Fitting a minibinder to a VOC family protein

How does a binder cover greasy side chains without stranding the polar groups beside them? This site on a VOC family protein from Robertmurraya mixes aromatic and aliphatic residues on helices and strands with loops bearing charges and hydrogen-bonding groups. Burying the former is generally favorable, while the latter need partners to replace the water they lose.

Target sequence: MRVHHYGIEVKDMEKSISFYKKALHFQIEKKVKFMEEEIVFLRLEDVRLELFLGDHVNKVSHTHICFEVPCITEVLLRCKEYDYCIVEGPYELEIGWKTAFVTGPSNETIEFLQMSLR

Starting binder, 86 residues: GDYDEFSADLRPDKDEDGNDILILTFTHDYEDEDGDRYRQRLKFTFRLQGDGIYRAVEAVLLLKNLNDDDDDYDEVFVQKFPPANQ

Predicted structure:
């Protein structure tokens, strides 16, 4: 299991993209839609930032760490064995990915992502 | 609502060996369904390399319950860079 991205909320997508590109040399990797919101992935070598706009309706928009997993169903079954683990999802993204958000033992938001098998 | 606040900060510093670093901190304050308030910080440390580019060496996720009198952050996740190859 490895980190796929760090999800961060931004107030202005264009200004944020410009800032991270110029200040730290991040590059746009991909734009994806999730729950009618545009998400932008920025990449600098081993770091992938997921930028999303804040939305009072979307609880999944908390700052978070996303781990890539081979089978999201197995991870979610294990999570349900713990009283603290509140599961939201799984959701399918338009690019064929499956994602889910869980609450960790310290009340942190964790995302698990299953990408299409190749 | 209005209680959900987020910000970003980029600050120059030095590491233990005196190398130039940048610390990028994302702070997110939020309230859970039970009304407990939390402060989450995601901190990246970037170190200046010989080619003039800052590159990530560490990410740390910190979390604190603001309703607690204990003012210490929990380190809930630490990632070193580059990550292990496997």
């Amino acid at each position: 299991m490895r980190v796929h991205h760090y999800g961060i909320e931004v107030k202005d997508m264009e200004k944020s993209i410009s800032f991270y590109k110029k200040a730290l040399h991040f590059q746009i990797e991909k734009k994806v839609k999730f729950m009618e919101e545009e998400i932008v992935f920025l990449r600098l070598e081993d770091v992938r930032l997921e930028l999303f706009l804040g939305d009072h309706v979307n609880k999944v928009s908390h700052t978070h760490i996303c781990f890539e997993v081979p089978c999201i169903t197995e991870v979610l079954l294990r999570c349900k064995e713990y009283d603290y683990c509140i599961v939201e999802g799984p959701y399918e993204l338009e690019i064929g990915w499956k994602t889910a958000f869980v609450t960790g033992p310290s009340n942190e938001t964790i995302e698990f992502l299953q990408m299409s098998l190749r | 609502g209005d209680y959900d606040e987020f910000s970003a900060d980029l600050r120059p510093d030095k590491d233990e060996d005196g190398n130039d670093i940048l610390i990028l901190t994302f702070t997110h304050d939020y309230e859970d369904e039970d009304g407990d308030r939390y402060r989450q910080r995601l901190k990246f440390t970037f170190r200046l390399q010989g080619d003039g580019i800052y590159r990530a060496v560490e990410a740390v996720l910190l979390l604190k319950n603001l309703n607690d009198d204990d003012d210490d952050y929990d380190e809930v996740f630490v990632q070193k860079f580059p990550p292990a190859n496997q």

The structures and binding effects described here may be plausible, but they are computed, not measured. Each mutant is made from, and compared with, the best design so far, called the reference. All swaps are in the binder.

What happens with F6V in a loop, S7T in strand 1, and I53R and A56P in strand 4?

Prediction: The mutant is expected to bind more tightly and becomes the reference. Binder Phe6 lay against target Glu9, Val10 and Lys11; Val6 instead meets target His62 and Thr63, while binder Glu5 gains a salt bridge to Lys11. Where alanine only grazed target Val47, proline's ring nestles against Leu44, Glu45 and Val47, plausibly burying more nonpolar surface. Binder Thr7 has no lasting contact, and Arg53 mostly lets go of target His25. No single swap can be credited.

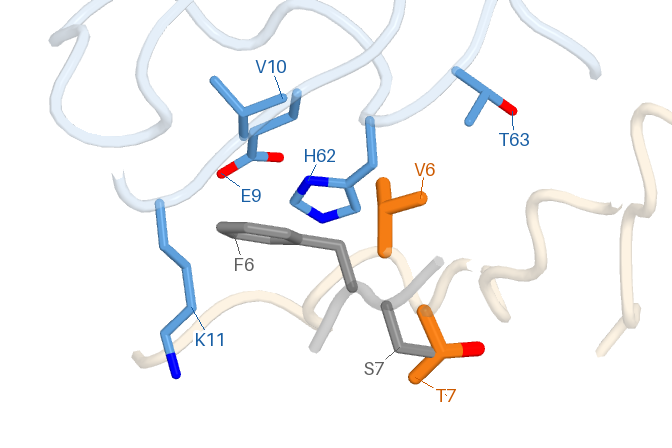
F6V and S7T with target Glu9, Val10, Lys11, His62 and Thr63; old side chains are gray, new ones orange and target residues blue. Throughout, dashed lines are the polar contacts of just the one model drawn; the text goes by what most predictions agree on, which may be fewer bonds.

How do P56Y in strand 4 and F77M in strand 5 fare?

Prediction: Computed affinity is far lower, with no reliable pose. Tyrosine may be too large for proline's niche, and methionine removes the ring that covered target Val3, Ile65 and Phe67.

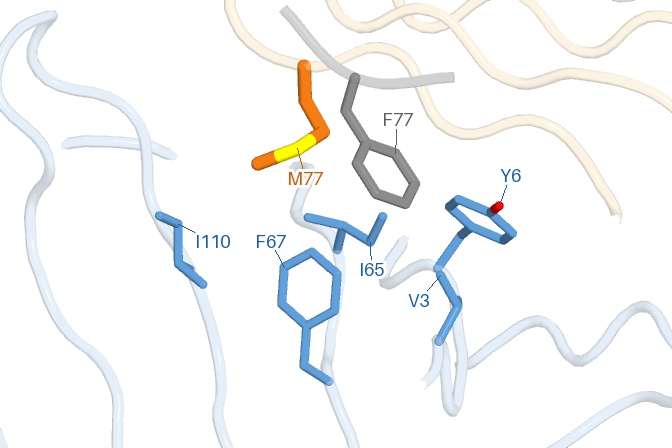
F77M with target Val3, Tyr6, Ile65 and Phe67.

What follows from H28D in strand 2 with F77H?

Prediction: Modelled affinity is higher, and both swaps join the reference. Binder His28 already hydrogen-bonded to target Ser61 and Thr63; Asp28 bonds to the backbone and side chains of target His62 and Thr63. A compact carboxylate seems well suited to this cluster of donors. Binder His77 keeps a ring on target Ile65 and Phe67 but loses Val3. The swaps' contributions cannot be separated.

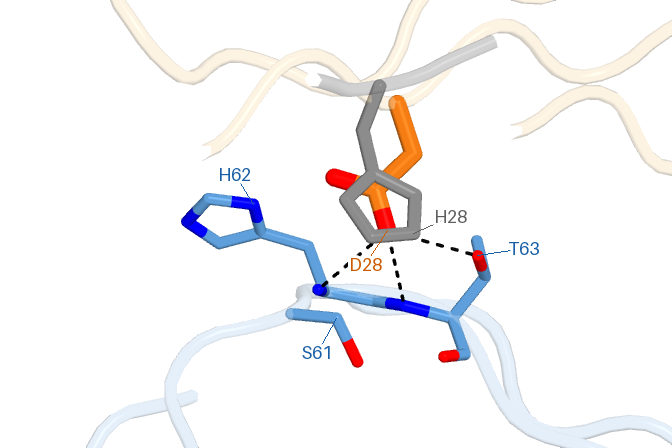
H28D with target Ser61, His62 and Thr63.

What do A8S and L10R in strand 1 do alongside Q79Y and P83D?

Prediction: The mutant is predicted to bind far more weakly and cannot be placed with confidence. Binder Leu10 rested on target Phe19, and binder Pro83 on target Asp46. The swaps may put a charge against that ring and an acid beside an acid.

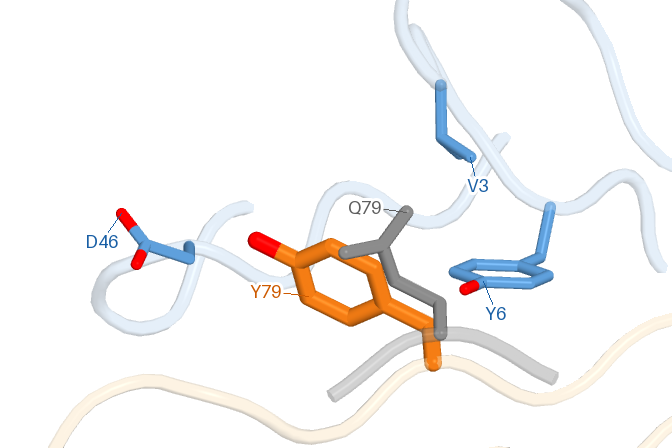
Q79Y with target Val3, Tyr6 and Asp46.

What if Q40N and L42A shorten two side chains in strand 3?

Prediction: Much weaker binding is expected. Binder Gln40 hydrogen-bonded to the backbone and side chain of target Thr63, whereas Asn40 merely touches it. Binder Ala42 loses leucine's contact with target Tyr6. Reach may matter at either position.

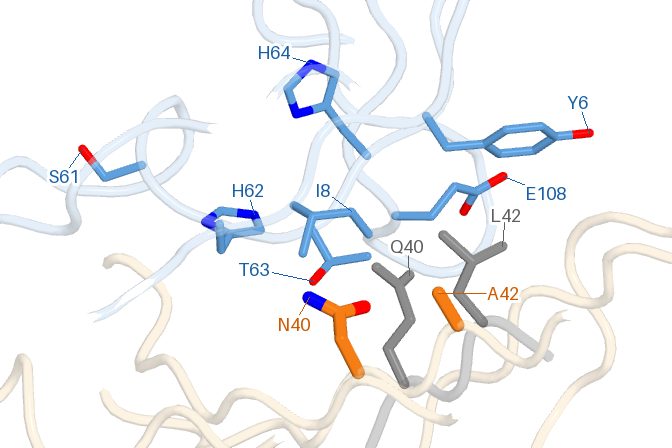
Q40N and L42A with target Tyr6, Ile8 and Thr63.

How does the binder respond to F44W, R55P, L61F and P83I?

Prediction: Its computed affinity is far lower, and its pose is uncertain. Binder Phe44, in strand 3, sat among target Tyr6, Val47 and Leu49, where tryptophan may not fit. R55P also removes the charge that paired with target Glu45 and could distort strand 4.

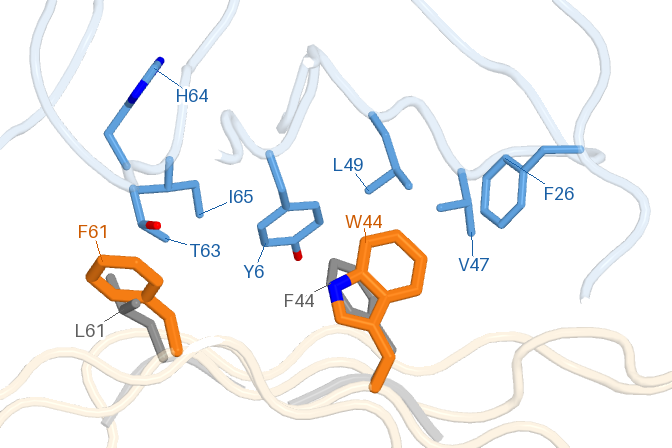
F44W and L61F with target Tyr6, Val47, Leu49 and Ile65.

What comes of E31L in strand 2 and E33R in the following loop?

Prediction: Modelled affinity is about the same, so the reference stays. Binder position 31 only skims target Val60 either way. Binder Arg33 reaches target Val60 and Ile86, which glutamate did not, but the added contact brings no evident gain.

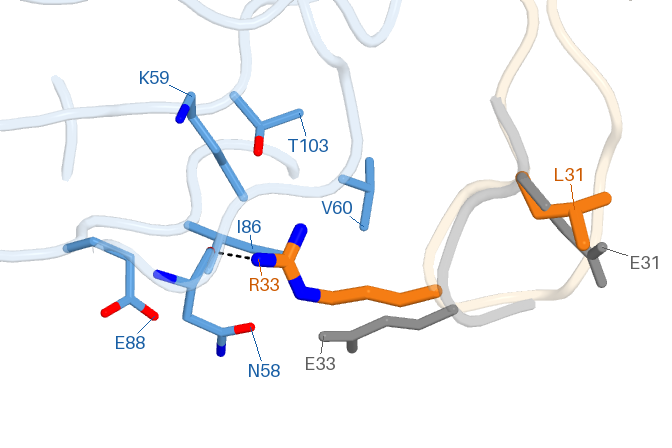
E33R and E31L with target Lys59, Val60, Ile86 and Glu88.

What is the effect of L24N and D29Y in strand 2?

Prediction: This mutant is expected to bind much more weakly. Binder Leu24 leaned on target Tyr20; asparagine offers a hydrogen bond instead, perhaps a poor trade for nonpolar burial. Binder position 29 stays marginal, while Asp28 loses its bond to the backbone of target His62 and sits near the like charge of target Glu9.

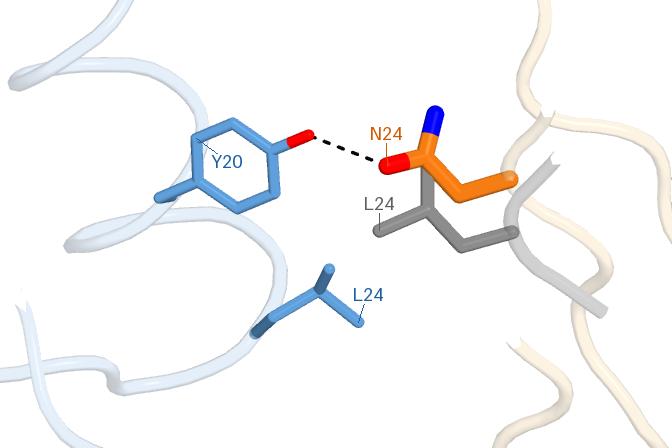
L24N with target Tyr20 and Leu24.

How do the loop swaps Y3F and E33R fare together?

Prediction: Computed affinity is lower. Binder Phe3 gains a backbone hydrogen bond to target His62, and binder Arg33 brushes target Val60 and Ile86. Neither position had a stable contact before, so the contacts do not explain the decline.

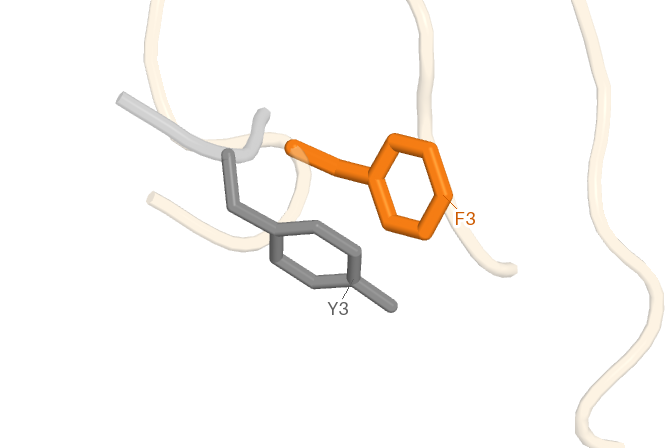
Y3F, with no target residue near enough to draw.

What happens with E31A, D32F, L63E and F81Y?

Prediction: The mutant is predicted to bind far more weakly. Binder Leu63, in strand 4, covered target Ser106 and Asn107; glutamate there is probably repelled by nearby target Glu108. Binder Tyr81, in strand 5, loses phenylalanine's contact with target Tyr6. Binder Phe32 settles on target Val60 and Asn107 without rescuing the combination.

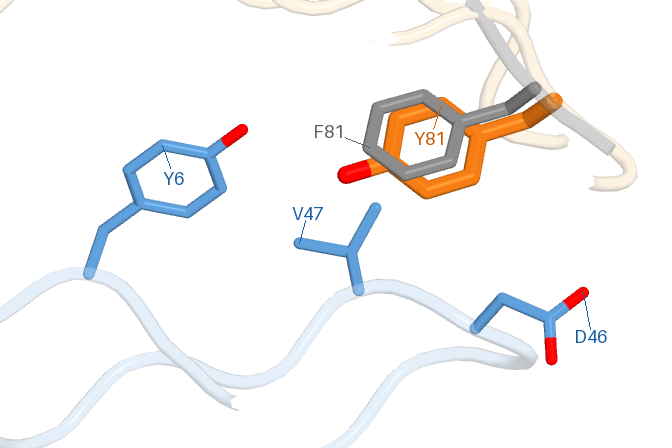
F81Y with target Tyr6, Asp46 and Val47.

What do L61M in strand 4 and D69P in a loop change?

Prediction: Expected affinity is essentially unchanged, and neither swap is kept. Methionine rests on target Ile65, which leucine only grazed, while binder position 69 still has no lasting contact. Position 61 appears to tolerate a flexible nonpolar substitute.

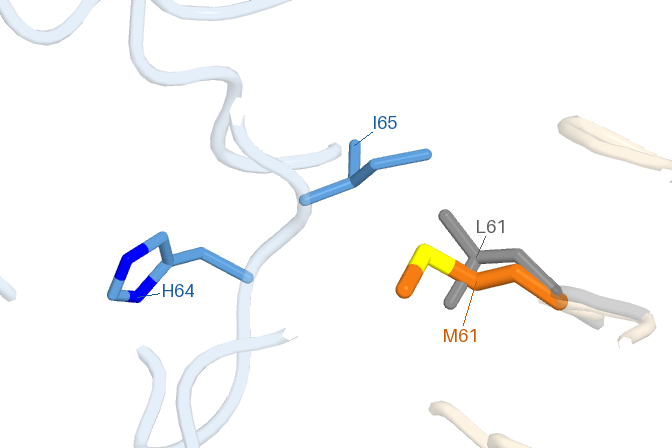
L61M with target His64 and Ile65.

What results from L63I with F81W?

Prediction: Modelled affinity is much lower. Binder Ile63 meets target Glu108 in place of Ser106 and Asn107. Binder Trp81, like tyrosine earlier, retains target Asp46 and Val47 but loses Tyr6. Shape seems to matter even when the chemical class is preserved.

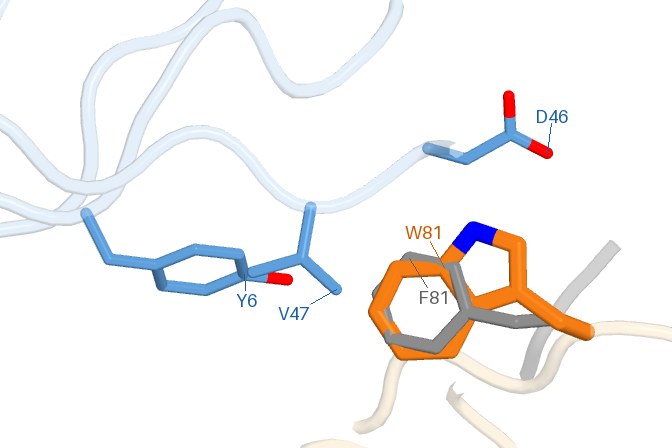
F81W with target Tyr6, Asp46 and Val47.

How do Y30F in strand 2 and Q40E in strand 3 perform?

Prediction: Weaker binding is expected. Lacking the hydroxyl, binder Phe30 still touches target Val60 and Ser61 but loses the hydrogen bond to the backbone of target Asn107. Binder Glu40 bonds to target Thr63's side chain but no longer its backbone, possibly because a carboxylate lacks glutamine's donor.

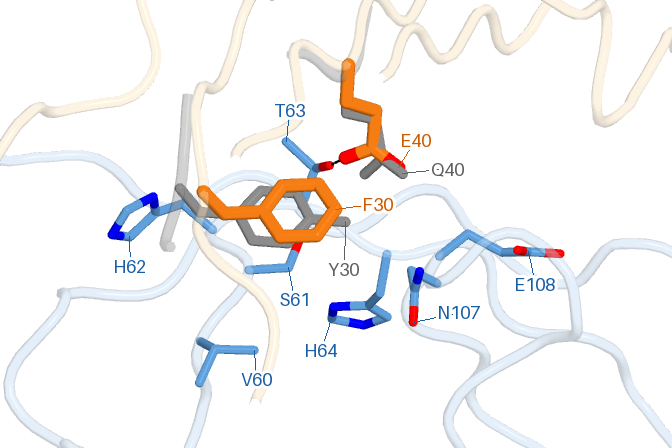
Y30F and Q40E with target Val60, Ser61, Thr63 and Asn107.

What if D28H is paired with F44H?

Prediction: Computed affinity falls steeply, and no dependable pose emerges. D28H removes the carboxylate that engaged target His62 and Thr63. Earlier designs docked with histidine there, so a polar ring facing target Val47 and Leu49 may be the greater problem.

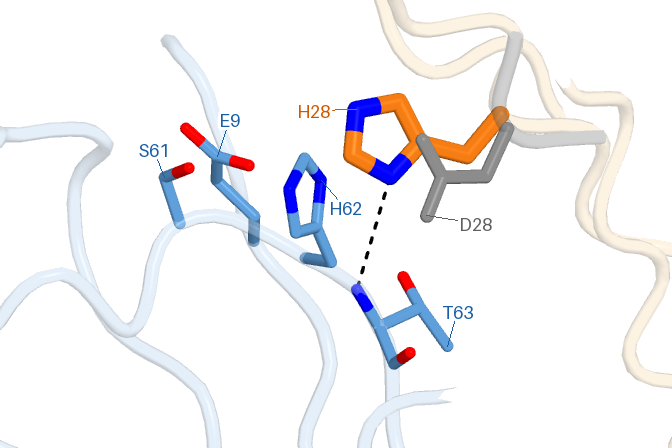
D28H with target Glu9, Ser61, His62 and Thr63.

What follows from D4E, V6A, L22I and L61T?

Prediction: The mutant is expected to bind far more weakly. Binder Ala6 loses valine's hold on target His62 and Thr63, perhaps for lack of bulk. The binder's Glu4 and Thr61 give up faint contacts, although its Ile22 sits more snugly on target Leu24.

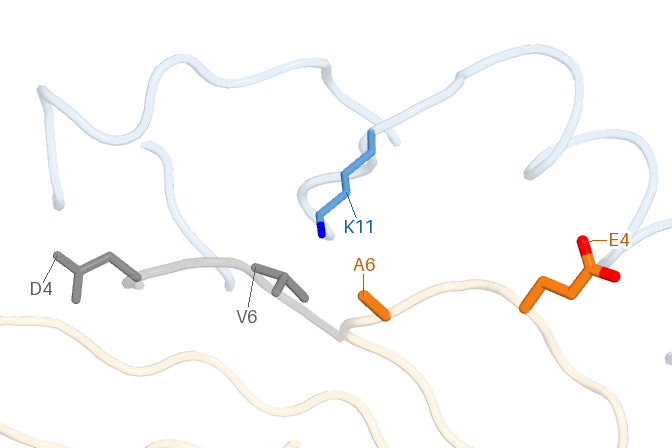
V6A and D4E with target Lys11, the old binder overlaid on the new pose.

How do V6A, F26L, F44V and P56I fare?

Prediction: Modelled affinity is far lower, with the binder's placement unresolved. Binder Phe26 covered target Ile8 and Tyr20, and binder Phe44 covered target Tyr6, Val47 and Leu49. Shrinking both probably hollows out the nonpolar interface, though the other swaps may contribute.

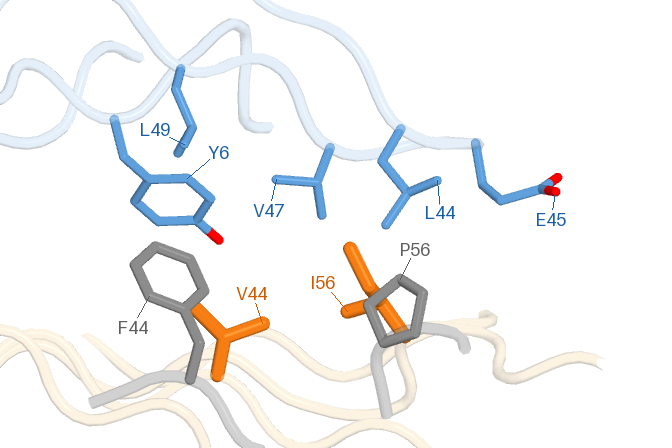
P56I and F44V with target Tyr6, Leu44, Glu45, Val47 and Leu49.

What comes of D2E, V6K, L63V and N67D?

Prediction: This mutant is predicted to bind more weakly. Binder Lys6 abandons target His62 and Thr63, and binder Val63, shorter than leucine, loses target Asn107 and only skims Ser106 and Glu108. Either loss could matter; binder Glu2 and Asp67 make no lasting contact.

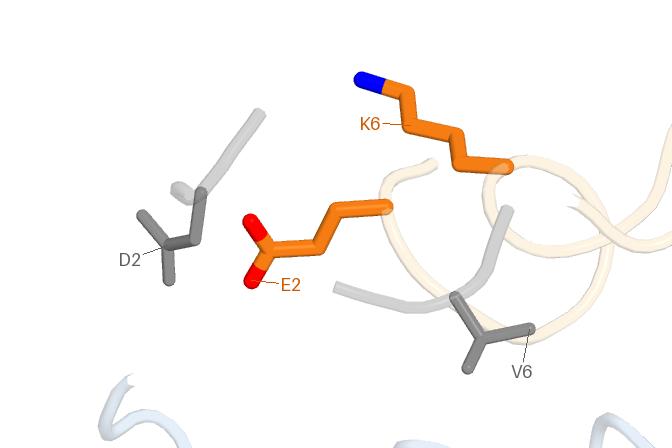
V6K and D2E, the old binder overlaid on the new pose, with no target residue near enough to draw.

What happens with D2Y, L22T, R55Y and Q79L?

Prediction: Expected affinity is much lower. Binder Tyr55 touches target Glu45 but cannot replace arginine's salt bridge, and binder Asp28 loses its hydrogen bonds to target His62. Closer contacts, from binder Thr22 to target Leu24 and binder Leu79 to target Val3, apparently do not compensate.

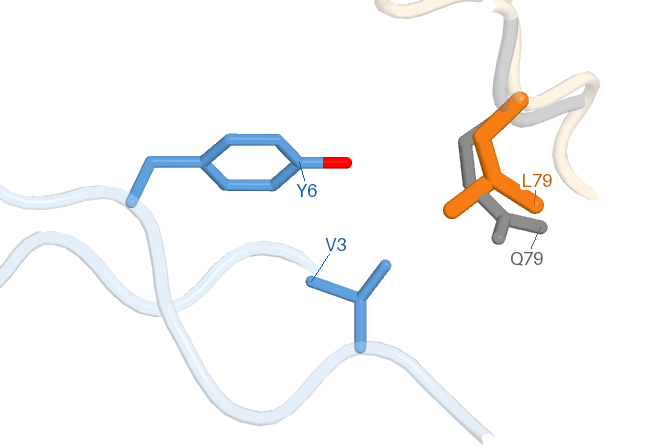
Q79L with target Val3 and Tyr6.

What is the effect of Y30N in strand 2 with D74Y in strand 5?

Prediction: Far weaker binding is expected. Binder Asn30 hydrogen-bonds to target Asn107 but loses tyrosine's bond to that backbone and its cover of target Val60 and Ser61. Binder Tyr74 gains a bond to target Ser106, yet bonds to target His62 and Thr63 lapse elsewhere. The losses seem to outweigh the gains.

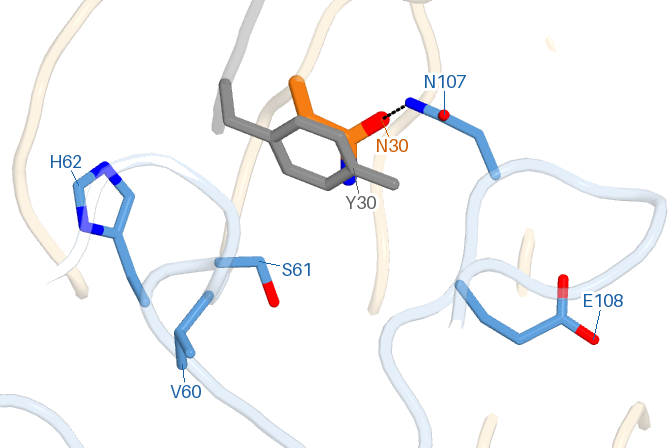
Y30N with target Val60, Ser61 and Asn107.

The best design is the third mutant, carrying F6V, S7T, H28D, I53R, A56P and F77H. It is predicted to bind far more tightly than the start, and its interface is modelled with confidence.

Final sequence: GDYDEVTADLRPDKDEDGNDILILTFTDDYEDEDGDRYRQRLKFTFRLQGDGRYRPVEAVLLLKNLNDDDDDYDEVHVQKFPPANQ

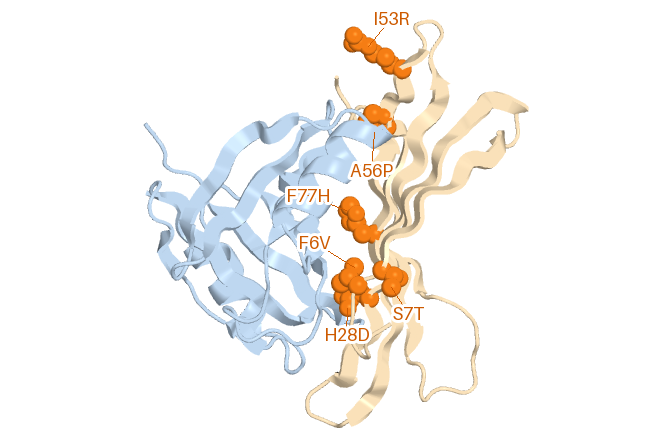
The final complex, target pale blue and binder pale orange, with side chains that differ from the start as orange spheres.

The predictions favor a closely fitted nonpolar center: binder Phe26 and Leu24 against target Tyr20, binder Leu42, Phe44 and Phe81 around target Tyr6, and binder Phe46 and Pro56 by target Leu44. They also favor binder Val6 beside target His62, binder Leu63 over target Ser106 and Asn107, and a ring such as binder His77 on target Ile65 and Phe67.

Among polar groups, they favor binder Asp28 bonding to target His62 and Thr63, binder Gln40 reaching the backbone of Thr63, binder Tyr30 reaching that of target Asn107, and binder Glu5 and Arg55 pairing with target Lys11 and Glu45, respectively. Because swaps came in groups, each preference is an inference. Together, the predictions argue against resizing the central side chains or making them polar, placing acids beside target acids, and giving up established hydrogen bonds for extra peripheral contact.